# Fitting a helical minibinder to a DUF2384 surface

How do you cover a greasy patch of protein without stranding the polar groups mixed into it? That is the problem at this site on the DUF2384 domain-containing protein from Sandaracinobacteroides saxicola, where hydrophobic side chains lie among charged residues and loop backbone.

The target sequence is: MLSSTLSNSVANSSQVVLSAARLADMLKIGMVELASLAGVSRATLSRKPTTPSADRALSPIARVLAMAADMSGSPERAALWFKHQPLPGWAGKTARDLIAEGRAQDVMDYLEAVRAGVHA

The starting design, a 68-residue minibinder, is: SEKGQARFIVEMLKQASIWLETEGTEEAKSYAKEVIEAVKEKLEKNPSSDFNEVKKALKELEKALEKQ

Predicted starting complex, target first:
Amino acid sequence: MLSSTLSNSVANSSQVVLSAARLADMLKIGMVELASLAGVSRATLSRKPTTPSADRALSPIARVLAMAADMSGSPERAALWFKHQPLPGWAGKTARDLIAEGRAQDVMDYLEAVRAGVHA
Amino acid sequence: SEKGQARFIVEMLKQASIWLETEGTEEAKSYAKEVIEAVKEKLEKNPSSDFNEVKKALKELEKALEKQ
């Protein structure tokens, strides 16, 4: 579920929060880069209505950003972290890099480990 | 929760410090400056004691940046 910190980019139902345009805007990247990150063509991301394959491709990106925004308290901090911060144990790779390599689950596992490491 | 947010922000600050310490590149310095500013803004708006560890980690990142 997307955090309330993402809602000012979306005025509609929660099912449309995950649009390609809104994700690109939140990350402050172009649609070409978002398509490359998702492993689909730019044309696929531009189709209206969105296709199930486009939605599946964008879902890991949206989920990672939603988790990071909730955990950091800010979509701006989440975007900064996503694009630029190297993850420990990944040879300098960022969340963006790992997702581009098809390793979004590894990013989500890292976020869960950070969340779980403080269970008291 | 505020404790959960504090943990993530501390991790973010610590990893930024490690990046500076190991590489010291202009990219690492630029990132550190942006993280410092964003975290200071968060602390200004959220004066909870749950963020005491954030304040410590922020000081350590600032020190690491000054040494560069």

Every structure and binding effect here, however plausible, is computed rather than measured. Each variant makes one change to the running best, which at first is the starting design.

## Along the face of helices 1 and 2

We begin with Tyr31 to Arg, on binder helix 2. The tyrosine rests against the target's Leu80, His84 and Gln85, and hydrogen-bonds to Gln85. Predicted binding is greatly diminished. No reliable docked arrangement emerges, perhaps because a flexible, charged chain cannot stand in for a flat ring.

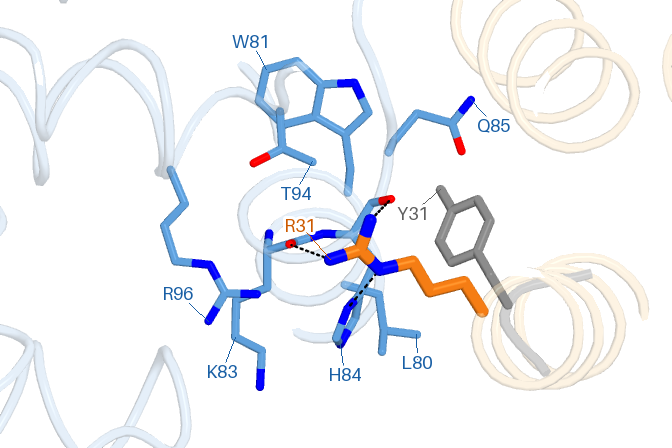
Tyr31 to Arg, with the old side chain gray, the new one orange, and target residues including Leu80, His84 and Gln85 blue. Here and below, any dashes link polar atoms that lie close in one sampled model; the text counts only contacts that most of the models share.

Gln5 to Phe changes a helix 1 residue that lies against the target's Ser72 and Gly73. Versus the running best, it is predicted to bind about equally well, so Gln5 stays. The ring touches the same residues, while binder Arg7 picks up target Gly117 and binder Ile9 picks up target Ser72, apparently to little effect.

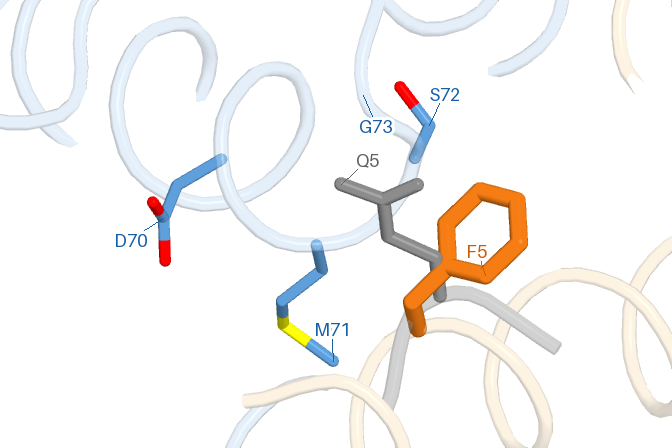
Gln5 to Phe, beside target Asp70, Met71, Ser72 and Gly73.

Met12 to Leu alters the helix 1 side chain that leans on the target's Trp81. The prediction is a far less potent binder, with no dependable placement on the target. Leucine is also hydrophobic, but it is shorter and branched, and may lack the reach.

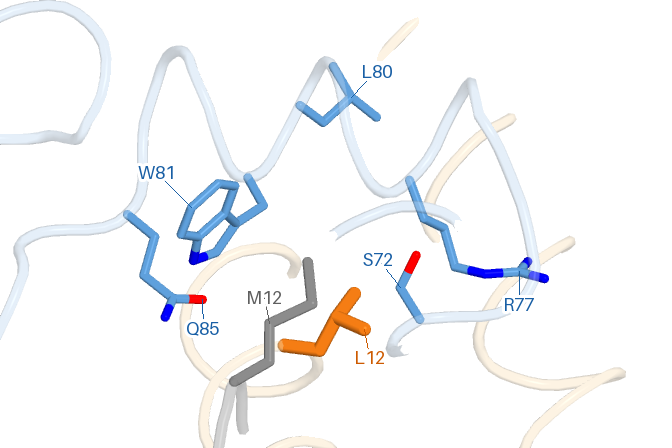
Met12 to Leu, with target Arg77, Leu80, Trp81 and Gln85.

Gln15 to Thr shortens a helix 1 residue that touches the target's Gln85 and Pro88. This variant is one to drop, with much worse computed binding. The complex is left poorly defined. Threonine may fall short of the target loop, and its branching near the backbone is less suited to a helix.

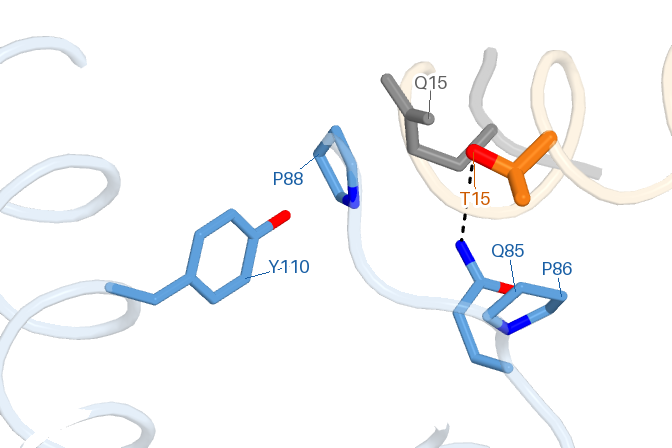
Gln15 to Thr, near target Gln85, Pro86 and Pro88.

Tyr31 to Trp enlarges the binder ring that meets the target's Leu80, His84 and Gln85. Modelled recognition is far poorer than in the running best, and no convincing binding mode appears. Taken with the arginine result, this suggests that tyrosine's particular shape or its hydroxyl matters.

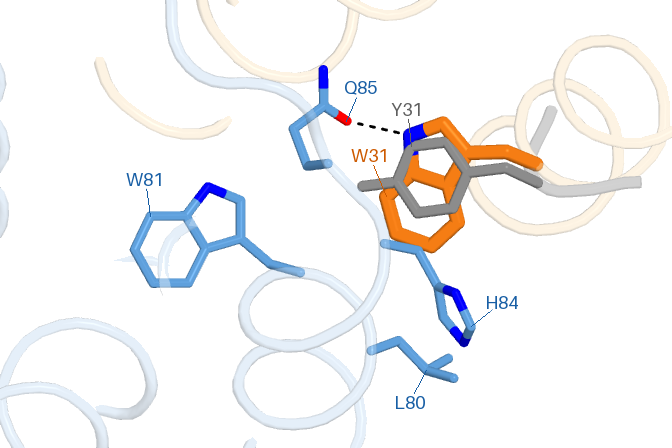
Tyr31 to Trp, with target Leu80, Trp81, His84 and Gln85.

Next to be modelled is Glu34 to Tyr, at a helix 2 position touching the target's Leu80. It appears to impair binding severely. A ring beside leucine sounds reasonable, but without a trustworthy structure the cause is unclear. The starting design remains the running best.

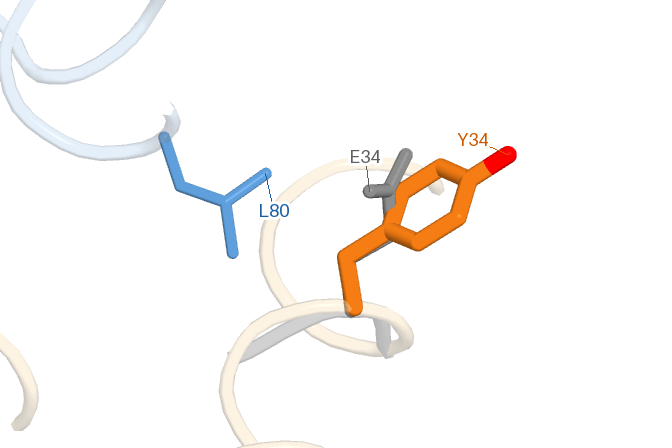
Glu34 to Tyr, next to target Leu80.

## Around the target's Arg77 and Trp81

Here we examine Met12 to Trp, again replacing the binder methionine that contacts the target's Trp81. Predicted binding is enhanced, and this becomes the running best. The indole spans target Arg77, Leu80, Trp81 and Gln85 and hydrogen-bonds to Gln85, so it probably helps by pairing broad coverage with a polar contact. Elsewhere, binder Gln5 trades its contact with target Ser72 for a hydrogen bond to the target's Asp70 backbone, and binder Gln15 lets go of target Gln85.

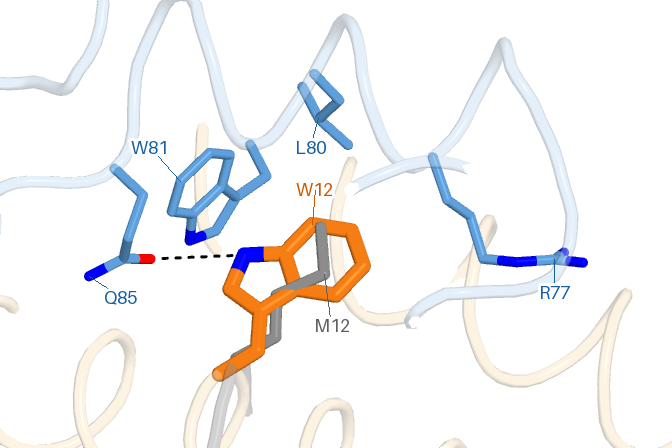
Met12 to Trp, among target Arg77, Leu80, Trp81 and Gln85.

Ala38 to Tyr changes a small helix 2 residue that touches the target's Arg77 and hydrogen-bonds to it through the binder backbone. Versus the running best, it is expected to bind far worse. The tyrosine keeps that bond and extends to target Glu76 and Leu80, so lost contacts are not the explanation. Its bulk may crowd the site or shield charged groups from water.

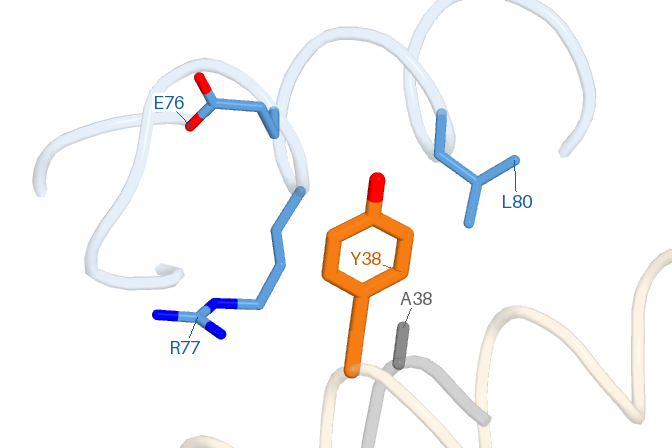
Ala38 to Tyr, with target Glu76, Arg77 and Leu80.

Phe8 to Trp expands a helix 1 ring nestled among the target's Met71, Ser72, Trp81, Leu111 and Val114. The change is predicted to make the binder much less potent. Its position on the target becomes uncertain, plausibly because this largely hydrophobic pocket has room for a phenyl ring but not an indole.

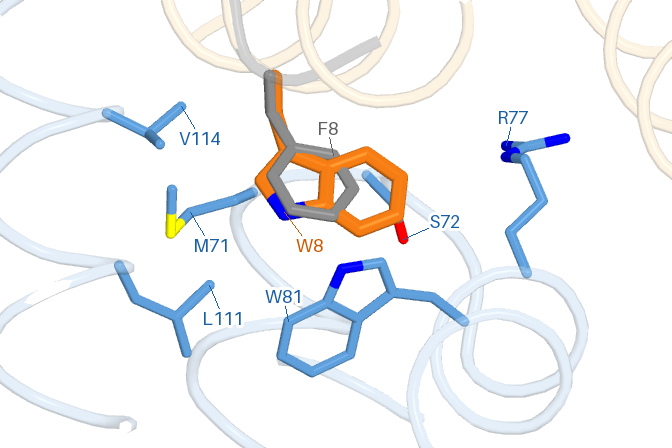
Phe8 to Trp, with target residues including Met71, Trp81, Leu111 and Val114.

## The target's C-terminal stretch and the Arg77 flank

Arg7 to Asp reverses the charge of a helix 1 residue that hydrogen-bonds to the backbone of the target's Arg115. The variant is dropped, as its computed binding is far worse. Aspartate makes no lasting contact with the target. Its negative charge may sit badly near the backbone carbonyls at the end of the target helix.

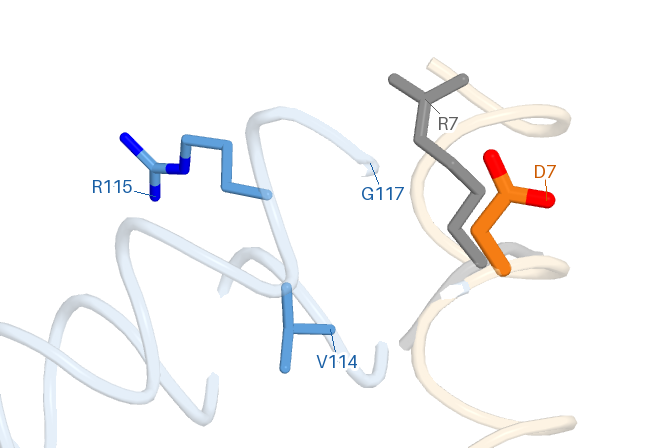
Arg7 to Asp, near target Val114, Arg115 and Gly117.

Glu11 to Trp replaces a helix 1 carboxylate that hydrogen-bonds to the target's Tyr110 and lies against its Val114 and His119. Predicted recognition is much poorer than in the running best. The indole touches target Trp81, Tyr110 and Val114, but the hydrogen bond and the His119 contact are gone. Hydrophobic bulk seems a poor exchange for the carboxylate.

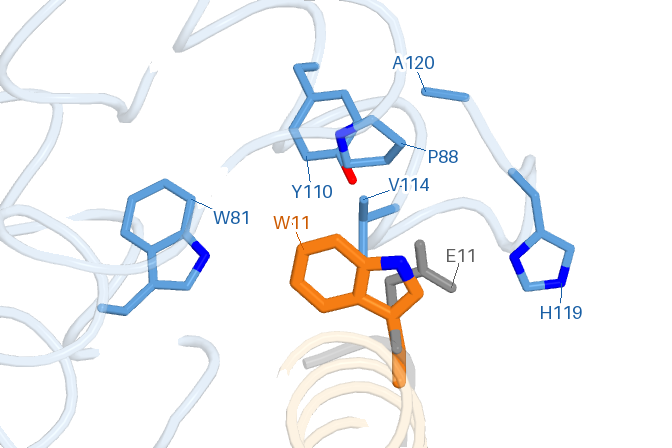
Glu11 to Trp, with target Trp81, Tyr110, Val114 and His119.

Now the modelled change is Ala38 to Gln, at the binder alanine that meets the target's Arg77. It appears to enhance binding, and Gln38 joins Trp12 in the running best. The contact and backbone hydrogen bond with Arg77 persist, so the contacts alone do not explain the gain. A flexible, polar side chain may settle alongside arginine more easily than the rigid tyrosine does.

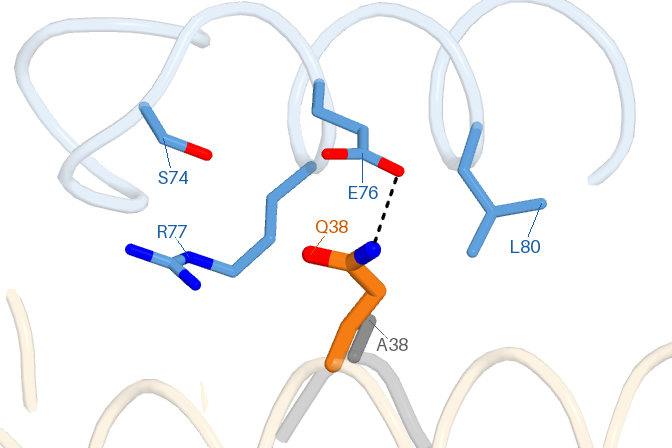
Ala38 to Gln, with target Ser74, Glu76, Arg77 and Leu80.

We next examine Arg7 to Tyr, replacing the binder's link to the target's Arg115 backbone. Predicted binding is sharply diminished. The tyrosine rests on target Val118, while binder Glu11 loses touch with target Val114 and His119. The ring may be disturbing the fit of the target's tail.

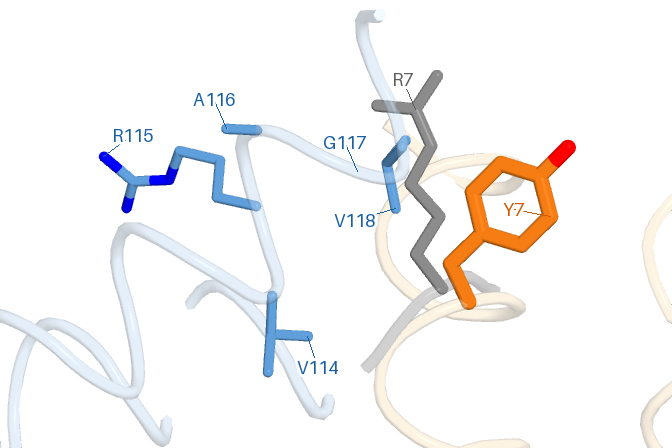
Arg7 to Tyr, beside the target stretch from Val114 to Val118.

Glu11 to Tyr revisits the binder glutamate that bonds to the target's Tyr110 and touches its Val114 and His119. Versus the running best, it is computed to bind worse. Tyrosine keeps these partners and a hydrogen bond to Tyr110, which may be why it costs less than tryptophan. However, binder Phe8 loses target Leu111, and binder Gln5 slides from target Asp70 and Met71 to Ser72 and Gly73, suggesting that the ring nudges helix 1 out of place.

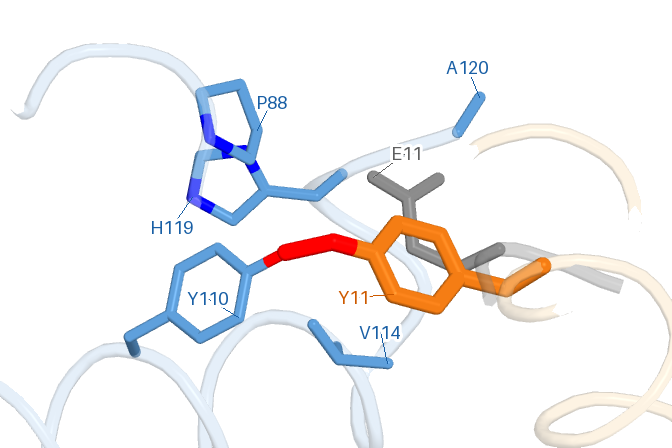
Glu11 to Tyr, with target Pro88, Tyr110, Val114 and His119.

## Helix 3, and the center and edge of helix 1

Glu53 to Lys flips a charge on binder helix 3, at a residue with no persistent target contact. The binder is expected to be about as potent as before, and Glu53 stays. Lysine does not engage the target either, so the position is probably too remote to matter.

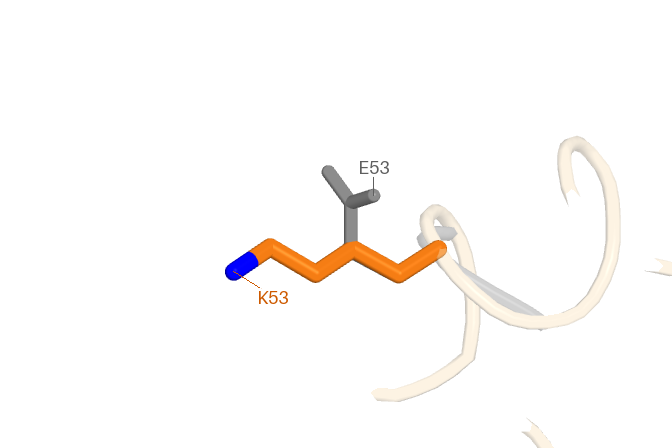
Glu53 to Lys, with no target residue close enough to be drawn.

Trp12 to His shrinks the binder ring that covers the target's Arg77, Leu80, Trp81 and Gln85. This variant is set aside, with far worse predicted binding and no well-defined complex. Histidine can form hydrogen bonds, but it is small and polar. Like leucine, it may leave empty the space that methionine reaches and tryptophan fills.

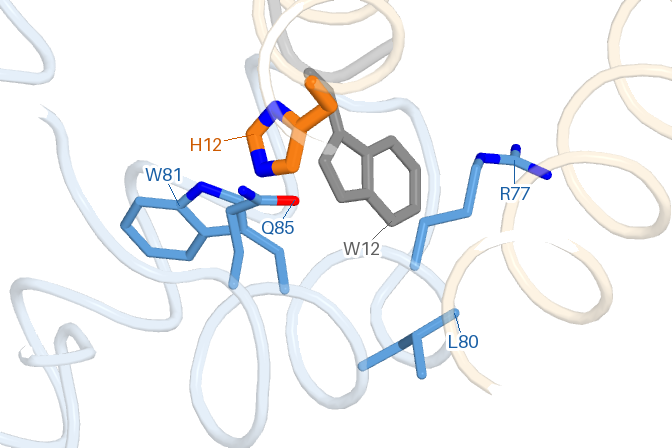
Trp12 to His, laid onto the earlier design's pose, with target Arg77, Leu80, Trp81 and Gln85.

Gln5 to Asn shortens the binder amide that bonds to the target's Asp70 backbone and touches its Met71. Modelled recognition roughly equals that of the running best, which keeps Gln5. Asparagine retains the Met71 contact without the hydrogen bond. Together with the phenylalanine result, this points to a tolerant position.

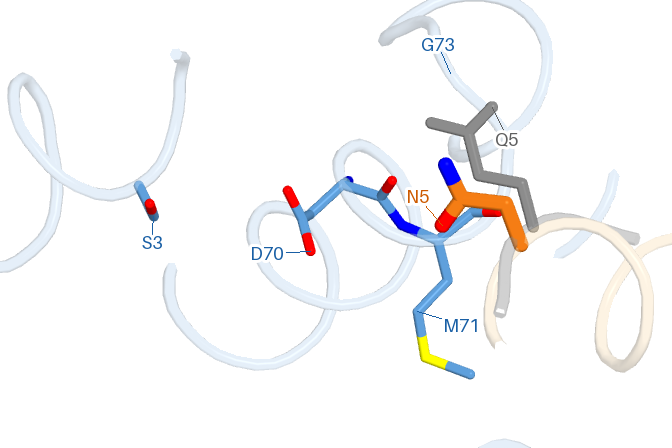
Gln5 to Asn, near target Asp70, Met71 and Gly73.

Arg7 to Gln removes the charge from the binder residue bonded to the target's Arg115 backbone. As modelled, it appears to leave binding essentially unaffected, so Arg7 stays. Glutamine only grazes target Val114, Arg115 and Gly117, and binder Gln5 regains target Ser72. The arginine's hydrogen bond therefore looks dispensable, and aspartate and tyrosine probably bring penalties of their own.

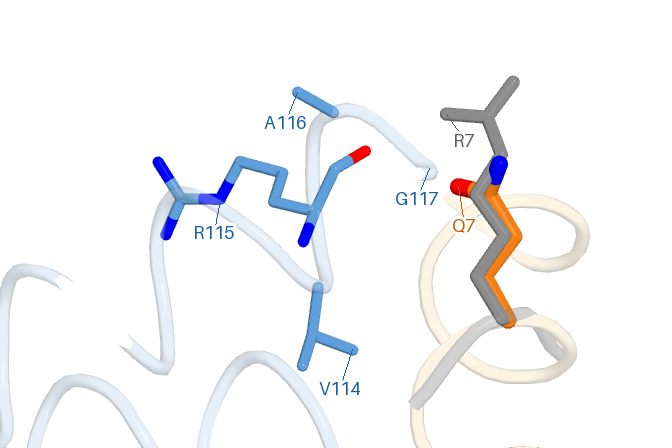
Arg7 to Gln, with target Val114, Arg115, Ala116 and Gly117.

## The interface as a whole

The best design overall carries Met12 to Trp and Ala38 to Gln, and is predicted to bind far better than the start, with a well-defined interface.

Its sequence is: SEKGQARFIVEWLKQASIWLETEGTEEAKSYAKEVIEQVKEKLEKNPSSDFNEVKKALKELEKALEKQ

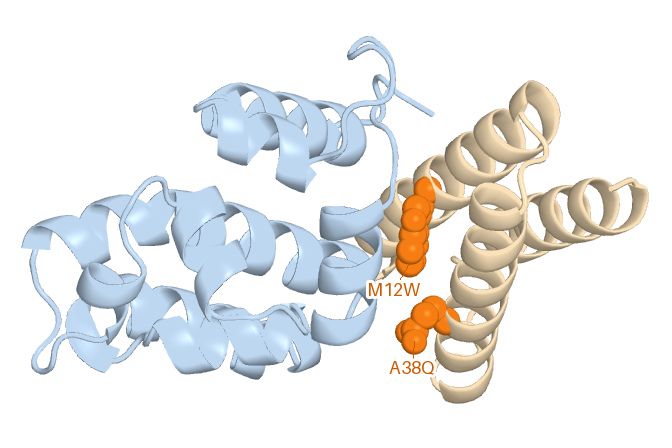
The final complex, with the target pale blue, the binder pale orange, and the side chains that differ from the start as orange spheres.

The predictions favor a binder with an aromatic core, each ring matched to its place: Phe8 in the pocket formed by the target's Met71, Trp81, Leu111 and Val114, Trp12 across target Leu80 and Trp81, and Tyr31 beside target His84. Both Trp12 and Tyr31 hydrogen-bond to the target's Gln85.

Around that core, they favor flexible, polar binder residues: Glu11 for target Tyr110, Gln15 for target Pro88, Glu34 for target Leu80 and Gln38 for target Arg77. Binder positions 5 and 53 tolerate the changes tried, and position 7 accepts arginine or glutamine.

On the binder, the predictions argue against leucine or histidine at 12, threonine at 15, arginine at 31, aspartate at 7 and tryptophan at 8 or 31. They also disfavor the aromatic rings tried at 7, 11, 34 and 38, even where a ring touches more of the target.